Q: The target is thioredoxin from Leptolinea: MSNVQFLQSADYAKKVEKSTRPVILDFGAEWCSPCKRLSPILENLAAEWTGKVDVFSVDADSSSDLVMRYGVMSLPTLVLIKSGKEVTRVVGLQNKEKLIAHFTPHL

The starting nanobody, numbered sequentially like the target, is: EVQLVESGGGLVQPGGSLRLSCAASGGTLSNSLVGWFRQAPGKEREFVAAIDTKKGSTAYADSVKGRFTISADNSKNTAYLQMNSLKPEDTAVYYCAKRSLYFPADWGQGTLVTVSS

Folding the sequences together gives this model.
């Protein structure tokens, strides 16, 4: 079972907006080579953050409403959300250590 | 590659208004996603507003909803951010960006907005 599940737009309210935990949305696409390189890094992070942070993938091609809502200008983009509000983001491919350093202060 | 130039920043009193412009050259803003971002001293760059220049649909950060309006004029290859009811916390350098699916987004150099008595 993947630690990073796809988020459908219909699930946004329950799984993100009304969530009591921090949520990271990984905006990507199947044609996005850097997104594919980020995937295994995020699987590792999601496993380490089990019970603390929910991590979802968002397909930028099929979830245009979420892309607009968060102003996602390039892929990949990771958005950290708490109580339905964006707290911080990371744009582009980054290694695990940089992602931990960036997100941990906001968790 | 599209070059983006922001203008319209300046000093304004709380409650005042400013209109920012983002003029594009070397490419077009039509049929794309264009956004405004801002960065206050010591803080990360944050999303402000976006417009889909093909569909005309818009989105706003919660902190600016009802106060800011993004628009675009495709005939002038320019996007705009109308900022009303400005607050001191709106003080930042404002950047325009154009979506690029294969490469980093195109960014302008920024225009400073200061909201102060």
């Amino acid at each position: 079972m993947s630690n990073v599940q796809f988020l459908q737009s219909a699930d946004y309210a329950k799984k993100v907006e009304k969530s009591t935990r921090p949520v990271i949305l990984d905006f990507g696409a199947e044609w996005c080579s850097p997104c594919k390189r980020l995937s295994p890094i995020l699987e590792n992070l999601a496993a380490e953050w089990t019970g603390k942070v929910d991590v979802f993938s968002v397909d930028a091609d099929s979830s245009s409403d979420l892309v607009m809502r968060y102003g996602v200008m390039s892929l990949p983009t990771l958005v950290l959300i708490k109580s339905g509000k964006e707290v911080t983001r990371v744009v582009g491919l980054q290694n695990k250590e940089k992602l931990i350093a960036h997100f941990t202060p906001h968790l | 590659e599209v070059q983006l130039v922001e203008s319209g920043g300046g000093l304004v009193q709380p409650g005042g208004s400013l209109r920012l412009s983002c003029a594009a050259s070397g490419g077009t803003l039509s049929n794309s996603l264009v956004g405004w971002f801002r960065q206050a001293p010591g803080k990360e760059r944050e999303f402000v507003a976006a417009i889909d220049t093909k569909k005309g649909s818009t989105a706003y950060a919660d902190s600016v909803k009802g106060r800011f309006t993004i628009s675009a004029d495709n005939s002038k290859n320019t996007a705009y951010l109308q900022m009303n009811s400005l607050k001191p916390e709106d003080t930042a350098v404002y950047y325009c960006a154009k979506r690029s699916l294969y490469f980093p987004a195109d960014w302008g150099q920024g225009t400073l907005v200061t909201v102060s008595s």

A: All structures and outcomes here come from computation, and none is measured experimentally.

Q: In the binder's CDR2, Ile51 grazes target Met68 and Asp52 rests against it. Could p.Ile51Leu with p.Asp52Asn cost the binder some grip?

A: Yes, the predicted grip loosens. The variant has no reliable modelled placement, so contacts can't explain why. The starting design remains our template.

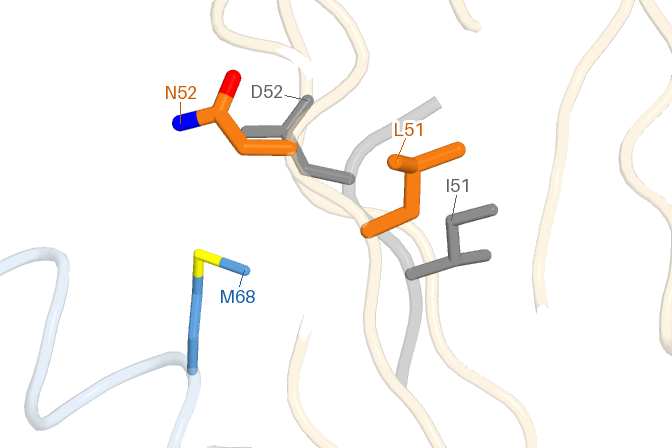
Replacements p.Ile51Leu and p.Asp52Asn beside target Met68, with old side chains gray, new ones orange and target residues blue. Here and below, any dashes link polar atoms that lie close in one sampled model; the text follows the consensus of the predictions, so the two can differ.

Q: Leu33 in CDR1 touches target Met68 and Met73. Is binding preserved, improved or reduced following p.Leu33Phe plus p.Asp52Thr, also beside Met68?

A: Reduced, in the prediction. Phe33 adds target Val67 and Gly71 to those contacts, and Thr52 keeps Met68. Touching more residues needn't mean fitting better, though either replacement could be responsible.

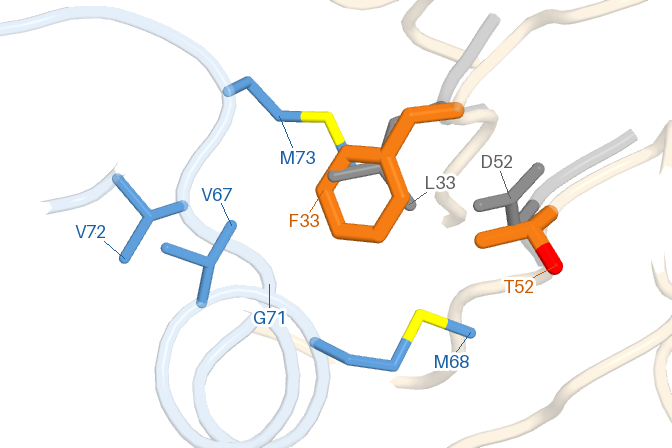
Replacements p.Leu33Phe and p.Asp52Thr near target Val67, Met68, Gly71 and Met73.

Q: Ser100 in CDR3 shares a backbone hydrogen bond with target Met73. What happens if we combine p.Ser100Asp with p.Asp52Gly at the Met68 contact?

A: Predicted binding gets much weaker, with no dependable pose. Glycine may loosen CDR2, or aspartate may bring charge too near a nonpolar surface.

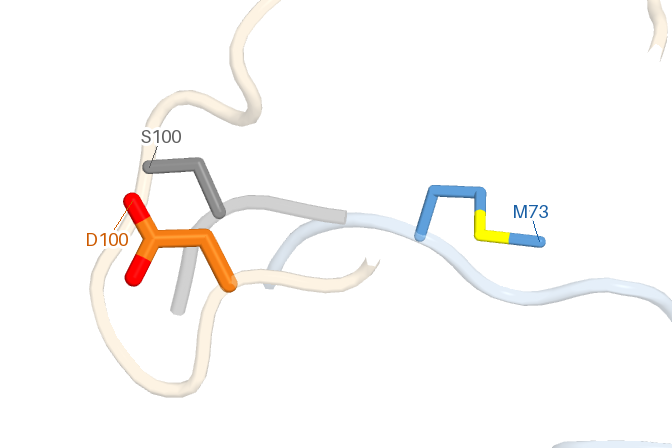
Replacement p.Ser100Asp beside target Met73.

Q: Back at binder Leu33, against the two target methionines, what's the effect of p.Leu33Val?

A: Positive, and strongly so in the model. Val33 keeps both methionine contacts, while binder Leu101 gains target Ser74 and Leu75. The changed shape may let CDR3 settle closer. This variant becomes the template.

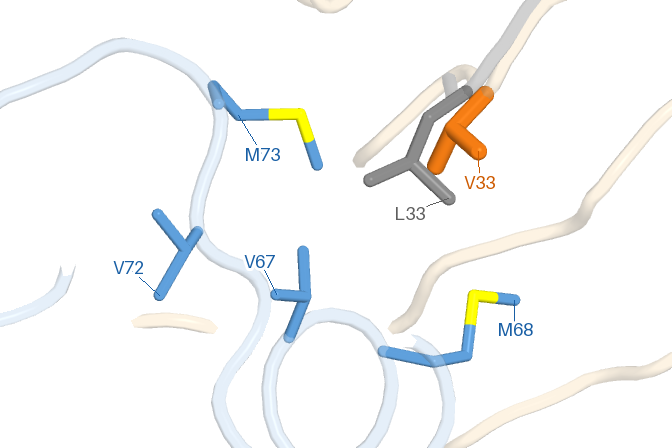
Replacement p.Leu33Val among target Val67, Met68, Val72 and Met73.

Q: In CDR2, Ser57 skims target Met68, and Ala59 touches Met68 and Arg69. Is p.Ser57Trp with p.Ala59Val something I'd regret ordering?

A: Probably; expected binding gets far worse. Trp57 still hardly reaches Met68, and Val59 keeps alanine's partners. Binder Arg99 gains target Val72, but binder Phe47 and Ala50 lose target Tyr70 and Met68, respectively. The added bulk may shift the nanobody.

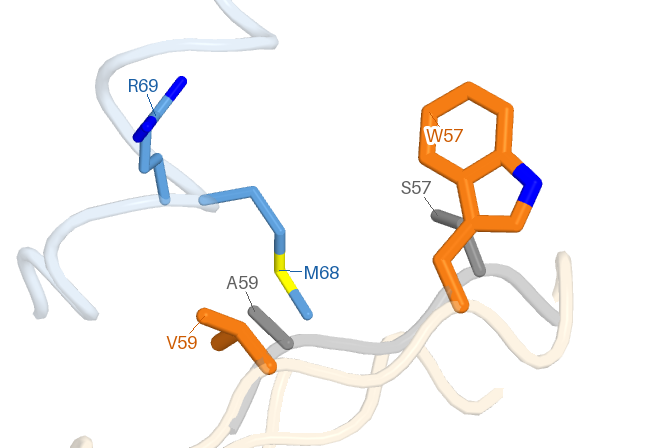
Replacements p.Ser57Trp and p.Ala59Val near target Met68 and Arg69.

Q: Tyr102 in CDR3 lies against target Trp31. Could p.Tyr102Gly give a tighter hold?

A: No, a much looser hold is predicted. Gly102 scarcely reaches Trp31. Lost ring packing or a floppier loop may be costly in this template.

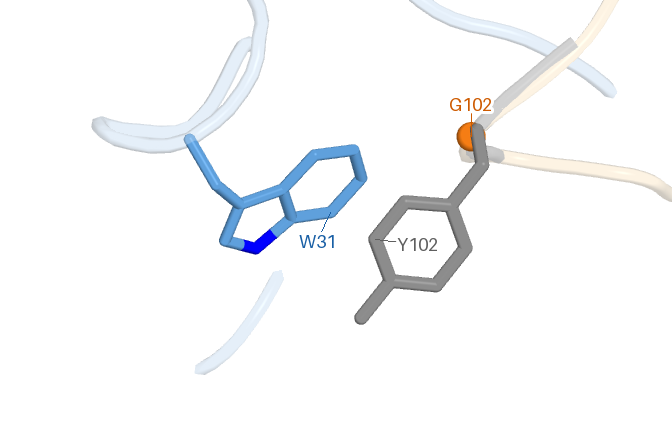
Replacement p.Tyr102Gly beside target Trp31.

Q: Binder Ala59 meets target Met68 and Arg69, and binder Ser100 bonds to the Met73 backbone. Could p.Ala59Leu with p.Ser100Ala cost some grip?

A: Yes, the computed grip loosens greatly, and no trustworthy pose emerges. Leucine may crowd the target helix, or serine's hydroxyl may help shape CDR3; this pair can't separate those possibilities.

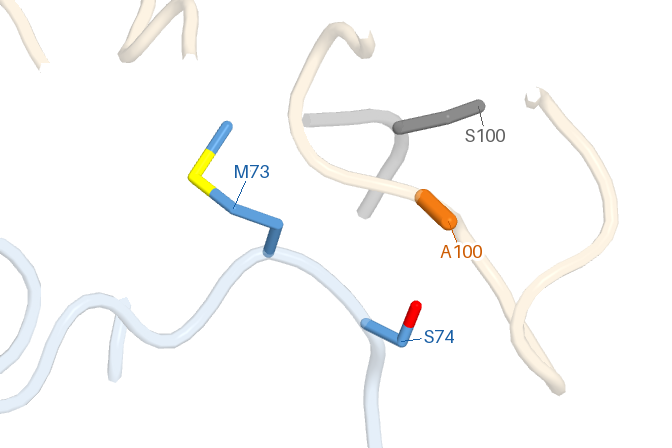
Replacement p.Ser100Ala beside target Met73 and Ser74.

Q: Arg99 in CDR3 leans on target Val67 and Met73. Is binding preserved, improved or reduced following p.Arg99Gln?

A: Improved, by prediction. Gln99 keeps Met73 and hydrogen-bonds to the backbone of target Val72. Binder Asp52 and Ala97 pick up target Met68 and Met73, respectively. A shorter, neutral amide probably suits this mostly nonpolar patch while satisfying an exposed backbone group. The template now carries Val33 and Gln99.

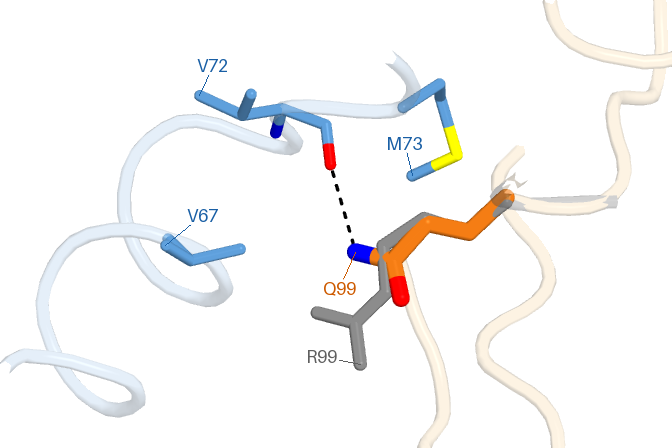
Replacement p.Arg99Gln near target Val67, Val72 and Met73.

Q: Its CDR3 neighbour Lys98 only brushes target Met73. What happens if we go with p.Lys98Gln?

A: Modelled binding gets much weaker, and the placement becomes uncertain. So faint a contact doesn't explain that; lysine may instead support the loop's shape.

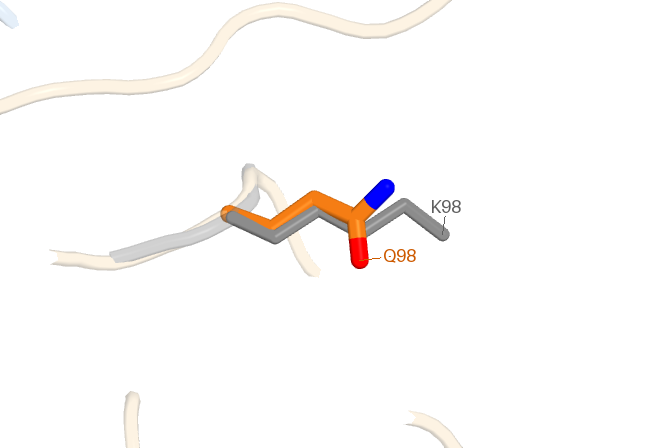
Replacement p.Lys98Gln laid onto the earlier design's pose, with no target residue close enough to draw.

Q: Leu101 in CDR3 nestles against target Trp31, Ser74 and Leu75. What's the effect of p.Leu101Ile?

A: Negative, with a large predicted loss. Ile101 keeps only Trp31. Binder Glu44 and Gln99 lose their hydrogen bonds to target Thr88 and Val72, and binder Phe47 leaves target Tyr70. Binder Asp52 gains a hydrogen bond to target Ser64, and binder Phe103 meets target Val91. Branching nearer the backbone may reposition the loop and disturb the wider interface.

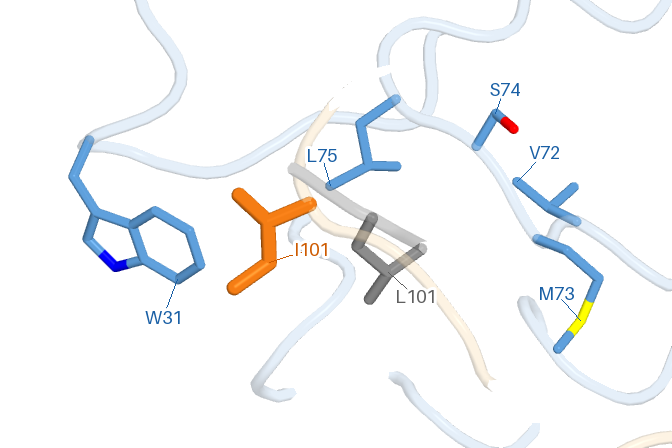
Replacement p.Leu101Ile near target Trp31, Ser74 and Leu75.

Q: At that same leucine, with its three target partners, would I regret ordering p.Leu101Asn?

A: Probably; computed binding is far worse, without a credible pose. Asparagine is close to leucine in size but polar, so it likely substitutes poorly against tryptophan and leucine.

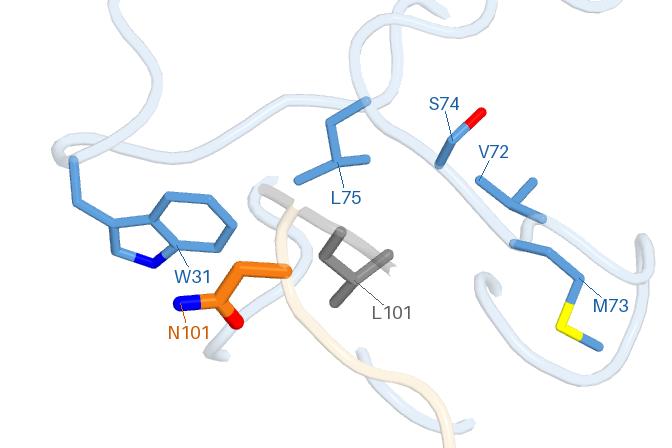
Replacement p.Leu101Asn near target Trp31, Ser74 and Leu75.

Q: Binder Val33 now touches just target Met68, and binder Tyr102 still meets target Trp31. Could p.Val33Met with p.Tyr102Gly give a tighter hold?

A: Yes, the predicted hold is tighter. Met33 spans target Met68, Gly71 and Met73, although Gly102 hardly touches Trp31 and binder Asp52 loses Met68. Flexible methionine may mould to this patch and offset the glycine, which is unfavorable alone in an earlier template, but no variant isolates Met33. Both replacements join Gln99 in the template.

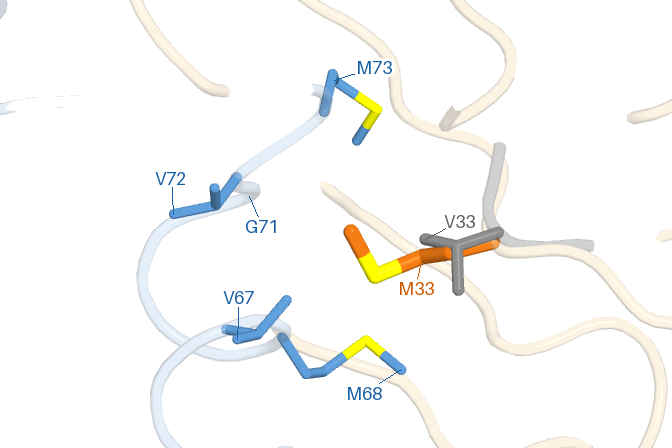
Replacement p.Val33Met among target Met68, Gly71 and Met73.

Q: Ala105 in CDR3 sits against target Met73. Could p.Ala105Asp cost some grip?

A: Yes, the modelled grip loosens sharply. Asp105 finds no lasting partner, and binder Ala97 loses Met73 too. A carboxylate is costly to bury, so it probably disrupts the nonpolar enclosure around that methionine.

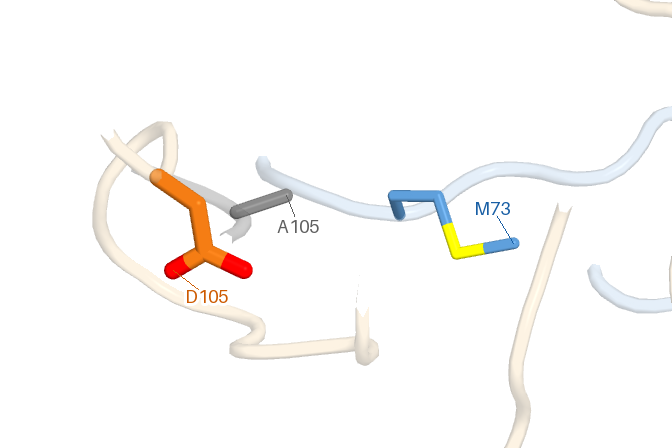
Replacement p.Ala105Asp beside target Met73.

Q: Ala50 in CDR2 now just grazes target Met68, while binder Ser100 keeps its backbone bond to target Met73. Is binding preserved, improved or reduced following p.Ala50Thr with p.Ser100Gly?

A: Greatly reduced, the model suggests. Thr50 hydrogen-bonds to the Met68 backbone, but Gly100 makes no stable contact. Binder Met33 trades target Gly71 for Val67, and binder Leu101 loses target Ser74. Glycine may leave the loop too mobile for backbone pairing, though threonine could share the blame.

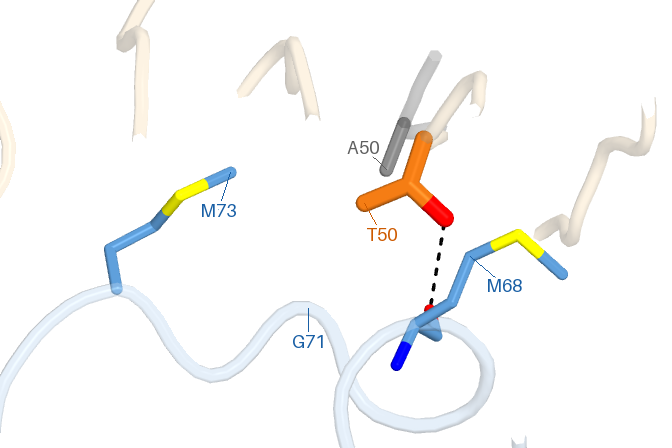
Replacement p.Ala50Thr near target Met68, Gly71 and Met73.

Q: Binder Met33 covers target Met68, Gly71 and Met73, and binder Ala105 also meets Met73. What happens with p.Met33Phe plus p.Ala105Tyr?

A: Expected binding gets much weaker, and no convincing arrangement appears. One or both rigid rings may overcrowd the space around Met73.

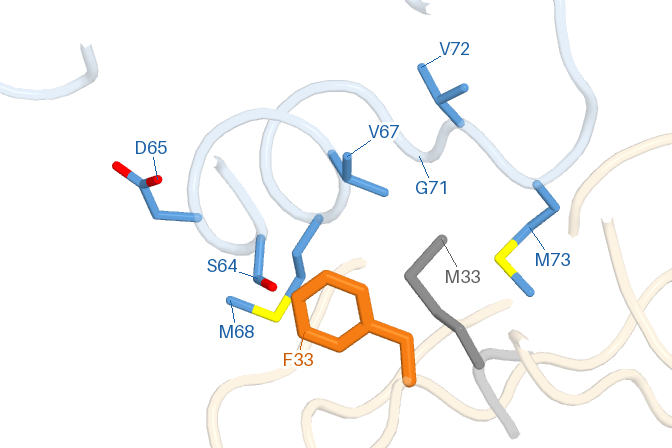
Replacement p.Met33Phe among target Val67, Met68, Gly71 and Met73.

Q: Binder Gly102 has only a glancing contact with target Trp31. What's the effect of p.Gly102Gln?

A: Neutral; predicted binding is about the same. Gln102 restores packing against Trp31, but that contact apparently adds little in this setting. The template keeps glycine.

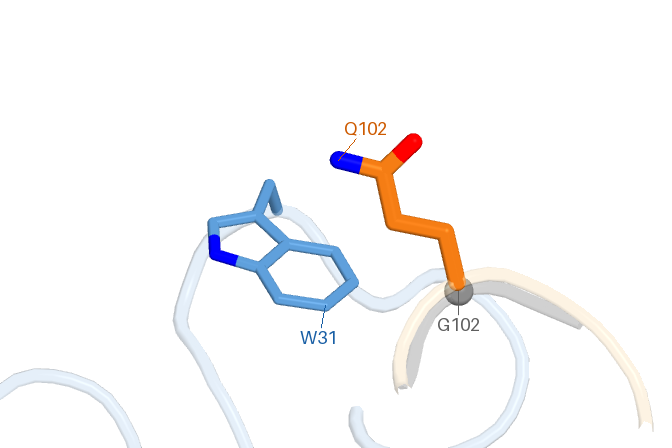
Replacement p.Gly102Gln beside target Trp31.

Q: Binder Leu101 touches target Trp31, Ser74 and Leu75, and now also shares a backbone hydrogen bond with Leu75. Could p.Leu101Ile give this template a tighter hold?

A: No, the computed hold is far looser. Ile101 keeps Trp31 and Leu75 but loses Ser74 and the hydrogen bond. Again, the branch point seems to matter, since the two side chains are equal in size.

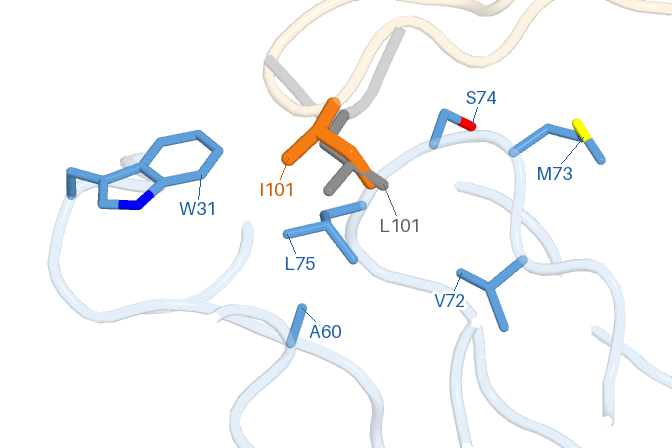
Replacement p.Leu101Ile near target Trp31, Ala60, Ser74 and Leu75.

Q: Which design comes out best overall?

A: The one carrying p.Leu33Met, p.Arg99Gln and p.Tyr102Gly relative to the start. It is predicted to bind far better than the starting nanobody, with a confidently modelled interface.

Its sequence is: EVQLVESGGGLVQPGGSLRLSCAASGGTLSNSMVGWFRQAPGKEREFVAAIDTKKGSTAYADSVKGRFTISADNSKNTAYLQMNSLKPEDTAVYYCAKQSLGFPADWGQGTLVTVSS

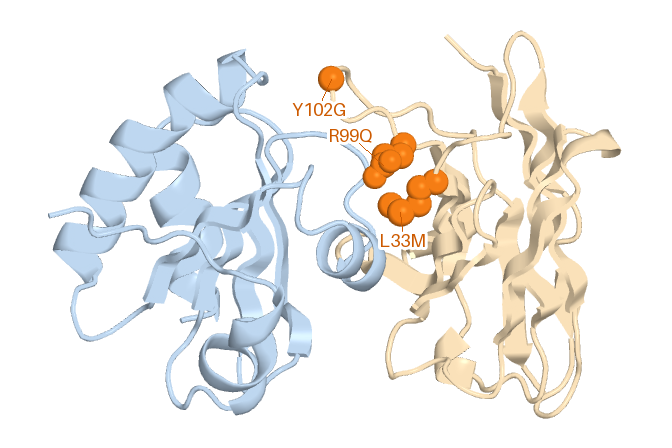
The whole final complex, with the target pale blue, the binder pale orange and side chains differing from the start as orange spheres.

Q: What does this target want from a binder?

A: The predictions favor a close nonpolar fit around target Met73, supplied by binder Met33, Phe37, Ala97 and Ala105, with Met33 and Ala59 covering target Met68. They also favor hydrogen bonds along the target backbone: from the neutral side chain of binder Gln99 to Val72, and from the backbones of binder Ser100 and Leu101 to Met73 and Leu75. In the framework, Phe47 rests on target Tyr70 and Gly71, and Glu44 bonds to target Thr88, though no variant tests either.

On the binder, they favor an aliphatic side chain at 33, leucine at 101 over isoleucine or asparagine, and keeping Lys98 and Ser100. Position 102 depends on context, accepting glycine or glutamine in the best design. They disfavor negative charge at 105 and, on the weaker evidence of paired replacements, aromatic rings at 33 or 105 and extra bulk at 59.